User: The target is a putative bacterial sulfurtransferase.

Target sequence: MTYKTIISANELAEHLHDTNWVILDARFTLDDETWGQSQYQAGHIPGAHYANLAADLSGTVIPGHTGRRPLPPSDVFANTLSQWGIGPNTQVIVYDASGGLMAASRTWWMLRWLGHDAVAVLDGGWTRWLNAGYPIASEVPTLTPALFVAQERTDYLANVELVDNVRQNPEWAVFDSRSEAGFHGGGVYHDPVRGHIVGARLADRANTLDSHGLFRSPQELRQYYTRLLGEIPIERTVFYCGSGVTAAQNLLAVAHAGLGDAKHYVGSWSEWIIDPARPVEL

Starting minibinder: MVEVRTFEYENDFIEAILIEEEDKVLAFVSIYGIETEEEAKEAIKEAEEIAKEMMKEFGFEEDKNAKKEVKILSEDDDGDLMVSLKIEYKKKKS

A model of the two together, with the target as the first chain:
Amino acid sequence: MTYKTIISANELAEHLHDTNWVILDARFTLDDETWGQSQYQAGHIPGAHYANLAADLSGTVIPGHTGRRPLPPSDVFANTLSQWGIGPNTQVIVYDASGGLMAASRTWWMLRWLGHDAVAVLDGGWTRWLNAGYPIASEVPTLTPALFVAQERTDYLANVELVDNVRQNPEWAVFDSRSEAGFHGGGVYHDPVRGHIVGARLADRANTLDSHGLFRSPQELRQYYTRLLGEIPIERTVFYCGSGVTAAQNLLAVAHAGLGDAKHYVGSWSEWIIDPARPVEL
Amino acid sequence: MVEVRTFEYENDFIEAILIEEEDKVLAFVSIYGIETEEEAKEAIKEAEEIAKEMMKEFGFEEDKNAKKEVKILSEDDDGDLMVSLKIEYKKKKS
Repeated sequence: MTYKTIISANELAEHLHDTNWVILDARFTLDDETWGQSQYQAGHIPGAHYANLAADLSGTVIPGHTGRRPLPPSDVFANTLSQWGIGPNTQVIVYDASGGLMAASRTWWMLRWLGHDAVAVLDGGWTRWLNAGYPIASEVPTLTPALFVAQERTDYLANVELVDNVRQNPEWAVFDSRSEAGFHGGGVYHDPVRGHIVGARLADRANTLDSHGLFRSPQELRQYYTRLLGEIPIERTVFYCGSGVTAAQNLLAVAHAGLGDAKHYVGSWSEWIIDPARPVEL
Repeated sequence: MVEVRTFEYENDFIEAILIEEEDKVLAFVSIYGIETEEEAKEAIKEAEEIAKEMMKEFGFEEDKNAKKEVKILSEDDDGDLMVSLKIEYKKKKS
């Protein structure tokens, strides 16, 4: 069985001894970049390697040019994947604290960006795994490197020029994945400018989840996105957020719904606001 | 020898883990989905009570000199907060 979007804790527990499976712990916080590794050292899913959002899943920030979480070069990330033992026949499972609400969905998307479709996010994340009573470990597993060959899918990306060109085009949809408060410039902000991209519509990532913090069914998600999109095809749909991390939750949900792969504006709000001539709205 | 224990908690926004080492025991409690700093201060008290209950449940006596580390952290770009508690008890010799 190959998992391409979501895996439950019960399903994952049946595969803890599979030698062609690689599990990544991507727990991370913005204010303390050591928190995730400290939690990993305290306990993790047996066999999991730690994946660091800042060091492994993000490239170099170039002030005045990139957003807060640019992609690493594809060859750099491919080498990281190889070191984790990920090859062409590897099933990858990624988790964070709350089931893809941050770095796990970003990791999932980055693997697909490089052509690897056998990747799934643990539904409900570390919290659900722990609270269900499944096994945990604290030992760091032995690395057994593989060869990962990147097959980059450039059509998964939207750059700032594309977004600016299409944001008011009725044949396209640009969605802000942040909360309603963040979309209107409220709440805690990590950027100096508040608001959203003129022409963008809100697709709050929380709408992908049920009341227990699990992803909604494929059928529910398909109905949700079909209502938002109408006749707009998925290849003319773009998702962004603050730094290009949480938008991946919508991208995962769209794929889980069976609707294909939308475009990711990875630079997101943090990149958009660099040029004050770019239109913003509250 | 290191033993890892969990507290099965049905709230999807709370997690707790206890690590027993030779001469100490560590509790880690995390509470997610917090919207304000005022709520975070209350969550700190909740995390401390959870750690105390977990230590008691697994048979460890309170260490009045426990080392404690408490952090209020940003969970994501949307400004949600979390509380992270680490508390260390020294084990009594028997």

Model: All structures and binding outcomes here are computed predictions, not measurements.

User: How does the binder fare with F to R at position 28 and D to K at position 77?

Model: Much worse, by prediction. Originally, strand residue F28 rests against target A42, while loop residue D77 pairs with target R68 and hydrogen-bonds to S243. The mutant cannot be placed reliably. Charge repulsion near R68 is plausible, but either replacement could be responsible.

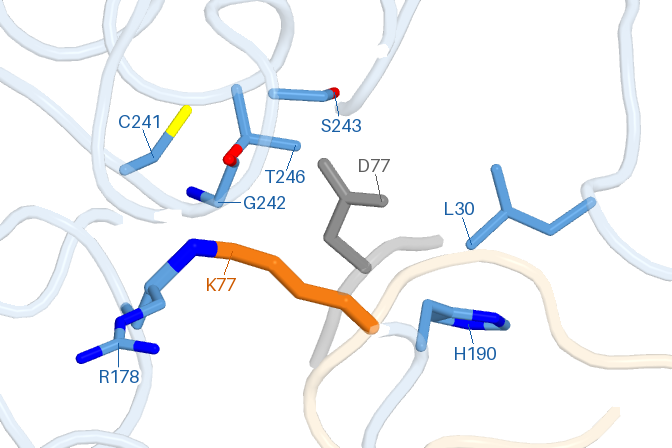
D to K at position 77, with the old side chain gray, the new one orange, and target residues including H190, G242 and S243 blue. Dashes in these pictures mark polar contacts in a single prediction; a bond that most other predictions lack is treated as absent in the text.

User: Is Y to V at position 32, with K to D at position 56, an upgrade or a downgrade?

Model: A large predicted downgrade. Loop residue Y32 touches target A97, whereas valine touches S98. Helix position 56 makes no lasting target contact either way. Lost aromatic surface may matter, as may the charge reversal within the binder.

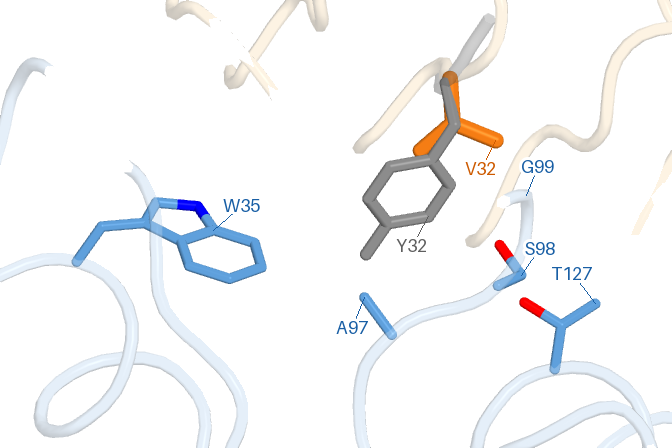
Y to V at position 32, near target W35, A97 and S98.

User: Does A to Y at position 16, with K to R at position 71, make the binder stick better?

Model: No, predicted binding is far worse. Both sit on strands. R71 keeps the salt bridge to target D32, while Y16 loses alanine's faint contact with target L130. Contacts with target A42, T127 and N131 are lost elsewhere, suggesting that the sheet shifts.

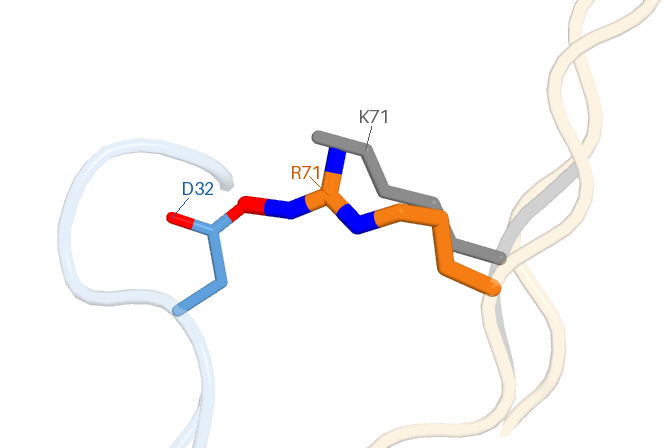
K to R at position 71, beside target D32.

User: Does N to A at position 11, with S to E at position 84, strengthen or weaken the complex?

Model: It weakens the modelled complex. Loop position 11 loses its backbone hydrogen bond to target N131. Strand position 84 still bonds to target W35, but binder I19 and F28 leave target A42. New contacts, including a salt bridge to target R205, apparently cannot compensate.

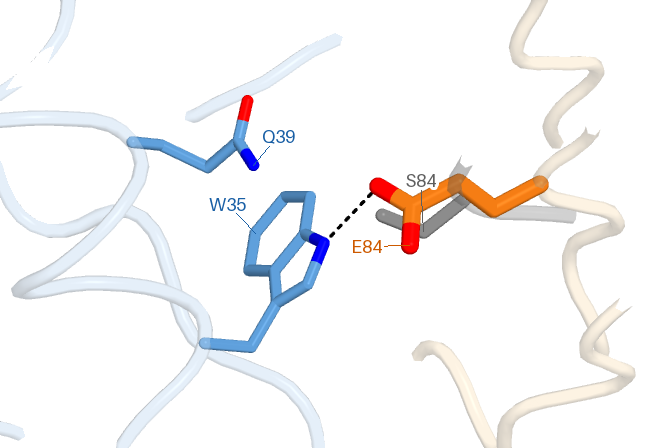
S to E at position 84, near target W35 and Q39.

User: Rate N to Y at position 11 together with D to N at position 78.

Model: Harmful, the prediction says. Y11 only grazes target N131, losing the backbone bond. In the other edited loop, N78 trades aspartate's contacts with target R178, S179 and R205 for Y189 and H190. Removing the charge that pairs with R205 may contribute.

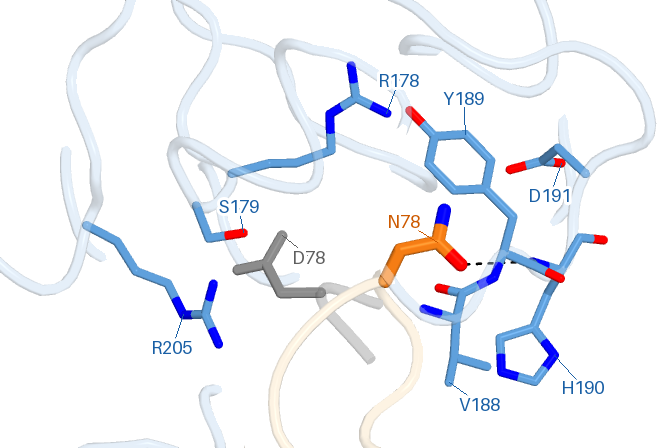
D to N at position 78, near target S179, Y189, H190 and R205.

User: Upgrade or downgrade: Y to L at position 9 and K to Y at position 71?

Model: A steep computed downgrade. Loop position 9 loses its backbone bond to target N131, and uncharged Y71 cannot keep the salt bridge to target D32. Binder D78 also loses its pairing with target R205, so poorer charge matching is a likely factor.

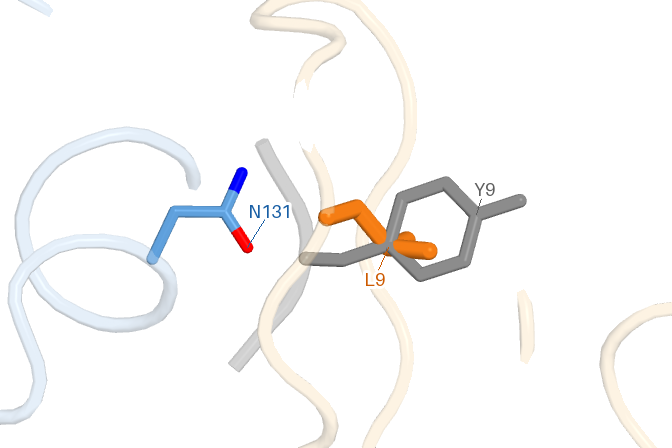
Y to L at position 9, beside target N131.

User: Does binding improve with Y to Q at position 9 and S to Q at position 74?

Model: Yes, it is predicted to, and this mutant replaces the starting design as the baseline. Q9 keeps the backbone bond to target N131. Strand residue Q74 keeps those to target L30 and D31, though serine's side-chain bond disappears. The benefit may be indirect, as binder E8 and D12 gain contacts around target T127, R128 and N131.

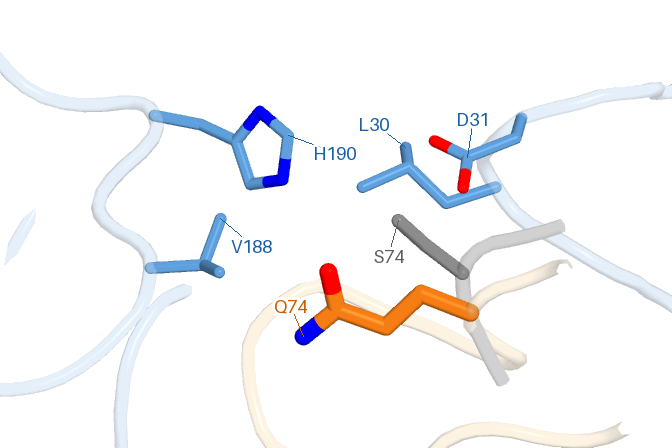
S to Q at position 74, near target L30, D31, V188 and H190.

User: Is the complex stronger or weaker with L to Q at position 73 and D to Q at position 77?

Model: Far weaker, as modelled. Strand residue L73 nestles against target T29 and W35, whereas glutamine offers just a hydrogen bond to T29. Q77 reduces the salt bridge with target R68 to a hydrogen bond and releases S243. Both losses could be costly.

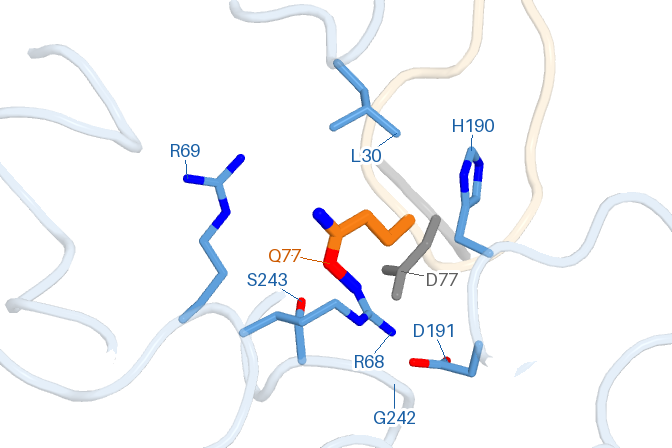
D to Q at position 77, near target R68, H190 and S243.

User: How would you rate I to V at position 19 with Q to L at position 74?

Model: Beneficial, by prediction, and both join the baseline. Strand residue V19 still meets target A42. L74 preserves the backbone bonds and adds packing against target D31, V188 and H190. A nonpolar side chain may suit that patch, although its effect is not separated from valine's.

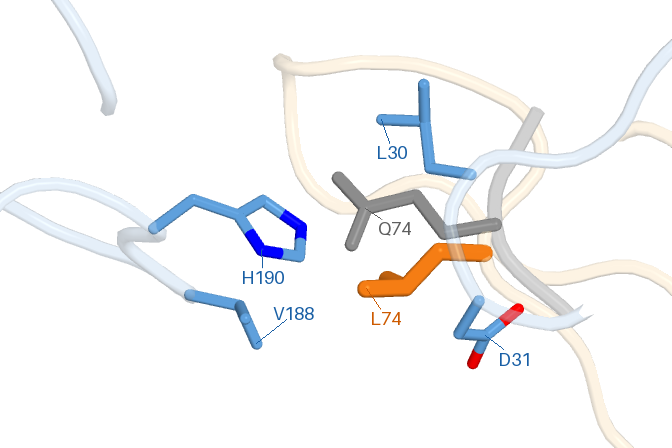
Q to L at position 74, near target D31, V188 and H190.

User: Is L to Q at position 74, with D to E at position 77, a step up or down?

Model: Neither; it is a predicted sideways move, and the baseline stays. Q74 keeps the backbone bonds, leaves target V188 and hydrogen-bonds to H190. E77 retains the salt bridge to target R68 and reaches the backbone of G242 and S243, suggesting that charge matters more here than length.

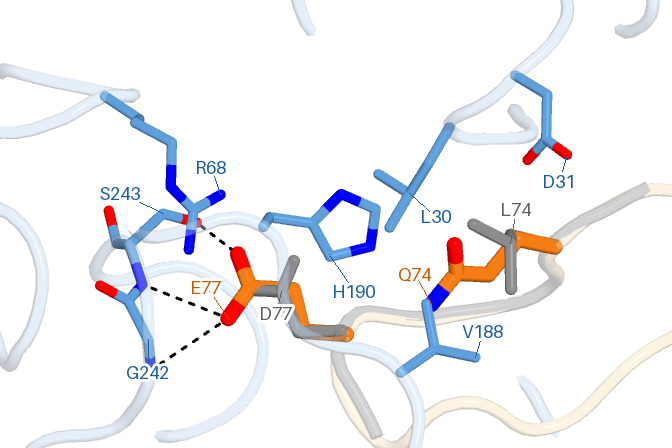
D to E at position 77 and L to Q at position 74, near target R68, H190 and S243.

User: Does E to A at position 15, with L to Q at position 74, give a tighter grip?

Model: No, expected binding stays roughly level, so neither is kept. Strand residue E15 bonds to target W126 and lies against T127 and L130, which alanine hardly reaches. Q74 again holds the backbone bonds. Neither E15 nor L74 appears essential.

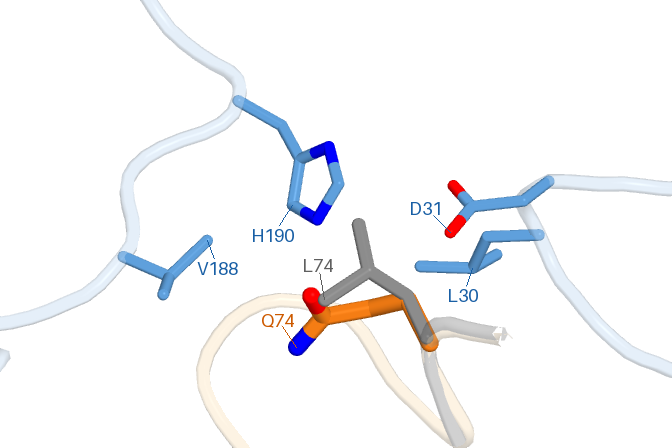
L to Q at position 74, near target L30, D31 and H190.

User: Does I to V at position 14, with Y to W at position 32, strengthen or weaken binding?

Model: Neither, in the prediction, leaving the baseline unchanged. Strand position 14 bonds to target N131 through its backbone, which valine preserves. W32 keeps tyrosine's packing against target W35 and A97, though not T127. Binder D12 trades some contacts with target T127, R128 and N131 for H212.

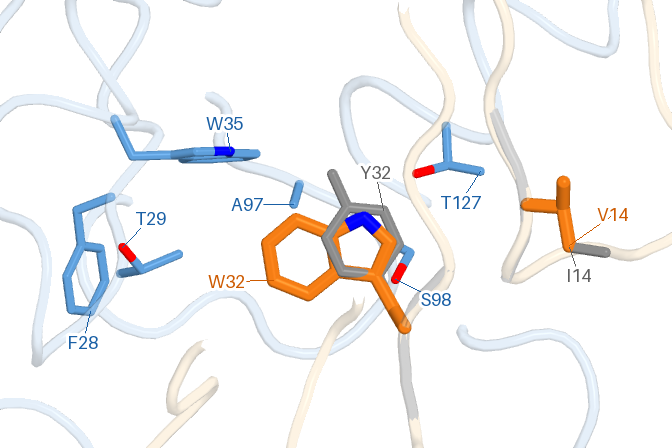
Y to W at position 32 and I to V at position 14, with target W35, A97 and T127.

User: Rate E to M at position 15 combined with L to W at position 73.

Model: Very harmful, according to the prediction. In the baseline, E15 bonds to target W126, and L73 fits among target T29, D31, D32 and W35. No dependable arrangement emerges for the mutant. Tryptophan may be too bulky, though methionine could also contribute.

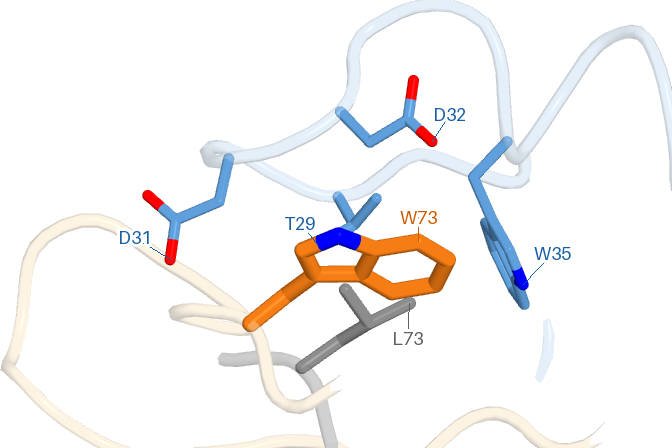
L to W at position 73, near target T29, D31, D32 and W35.

User: Is Q to Y at position 9, with M to L at position 82, an upgrade or a downgrade?

Model: A predicted downgrade. Y9 keeps the backbone bond to target N131, and strand residue L82 touches target T29 and W35 as methionine does. Binder D12 loses contacts, but the same ones vanish without penalty in the mutant carrying W32, so the contacts do not explain this result.

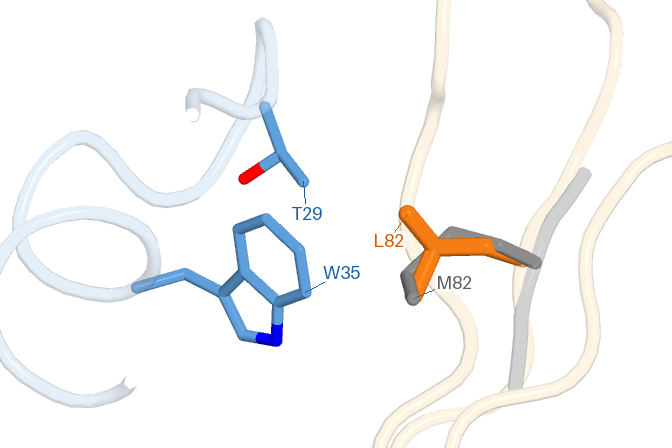
M to L at position 82, near target T29 and W35.

User: Which design is best overall?

Model: The one carrying Y to Q at position 9, I to V at position 19 and S to L at position 74. Its predicted binding is far better than the starting design's, and its interface is modelled with confidence.

Final sequence: MVEVRTFEQENDFIEAILVEEEDKVLAFVSIYGIETEEEAKEAIKEAEEIAKEMMKEFGFEEDKNAKKEVKILLEDDDGDLMVSLKIEYKKKKS

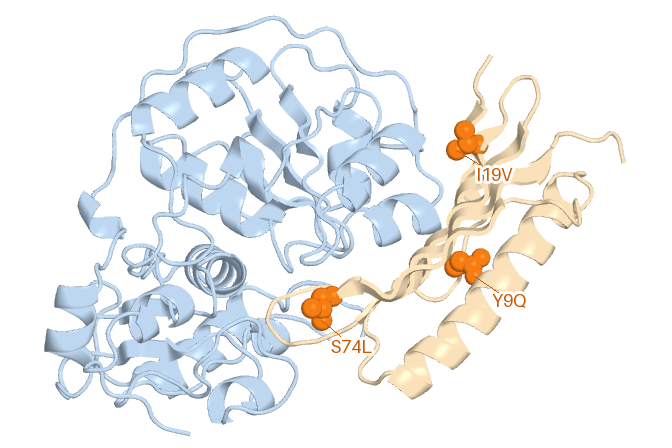
The final complex, with the target pale blue, the binder pale orange and side chains differing from the start as orange spheres.

User: What does this target want from a binder?

Model: The predictions favor an acidic loop at binder positions 76 to 78, facing target R68 and R205, with either D or E at 77. They also favor K71 opposite target D32. Around target W35, they prefer medium-sized nonpolar residues, L73 and M82, and an aromatic at 32.

Backbone hydrogen bonds carry much of the rest. Binder position 74 pairs with target L30 and D31, accepting L or Q, while positions 9, 11 and 14 hold target N131. The best design has Q9, N11 and I14 there, with V19 and F28 covering target A42.

Because replacements come in pairs, individual blame remains an inference. Still, the predictions argue against removing the charge at 71, 77 or 78, putting a polar or very bulky residue at 73, shrinking 32, or replacing N11.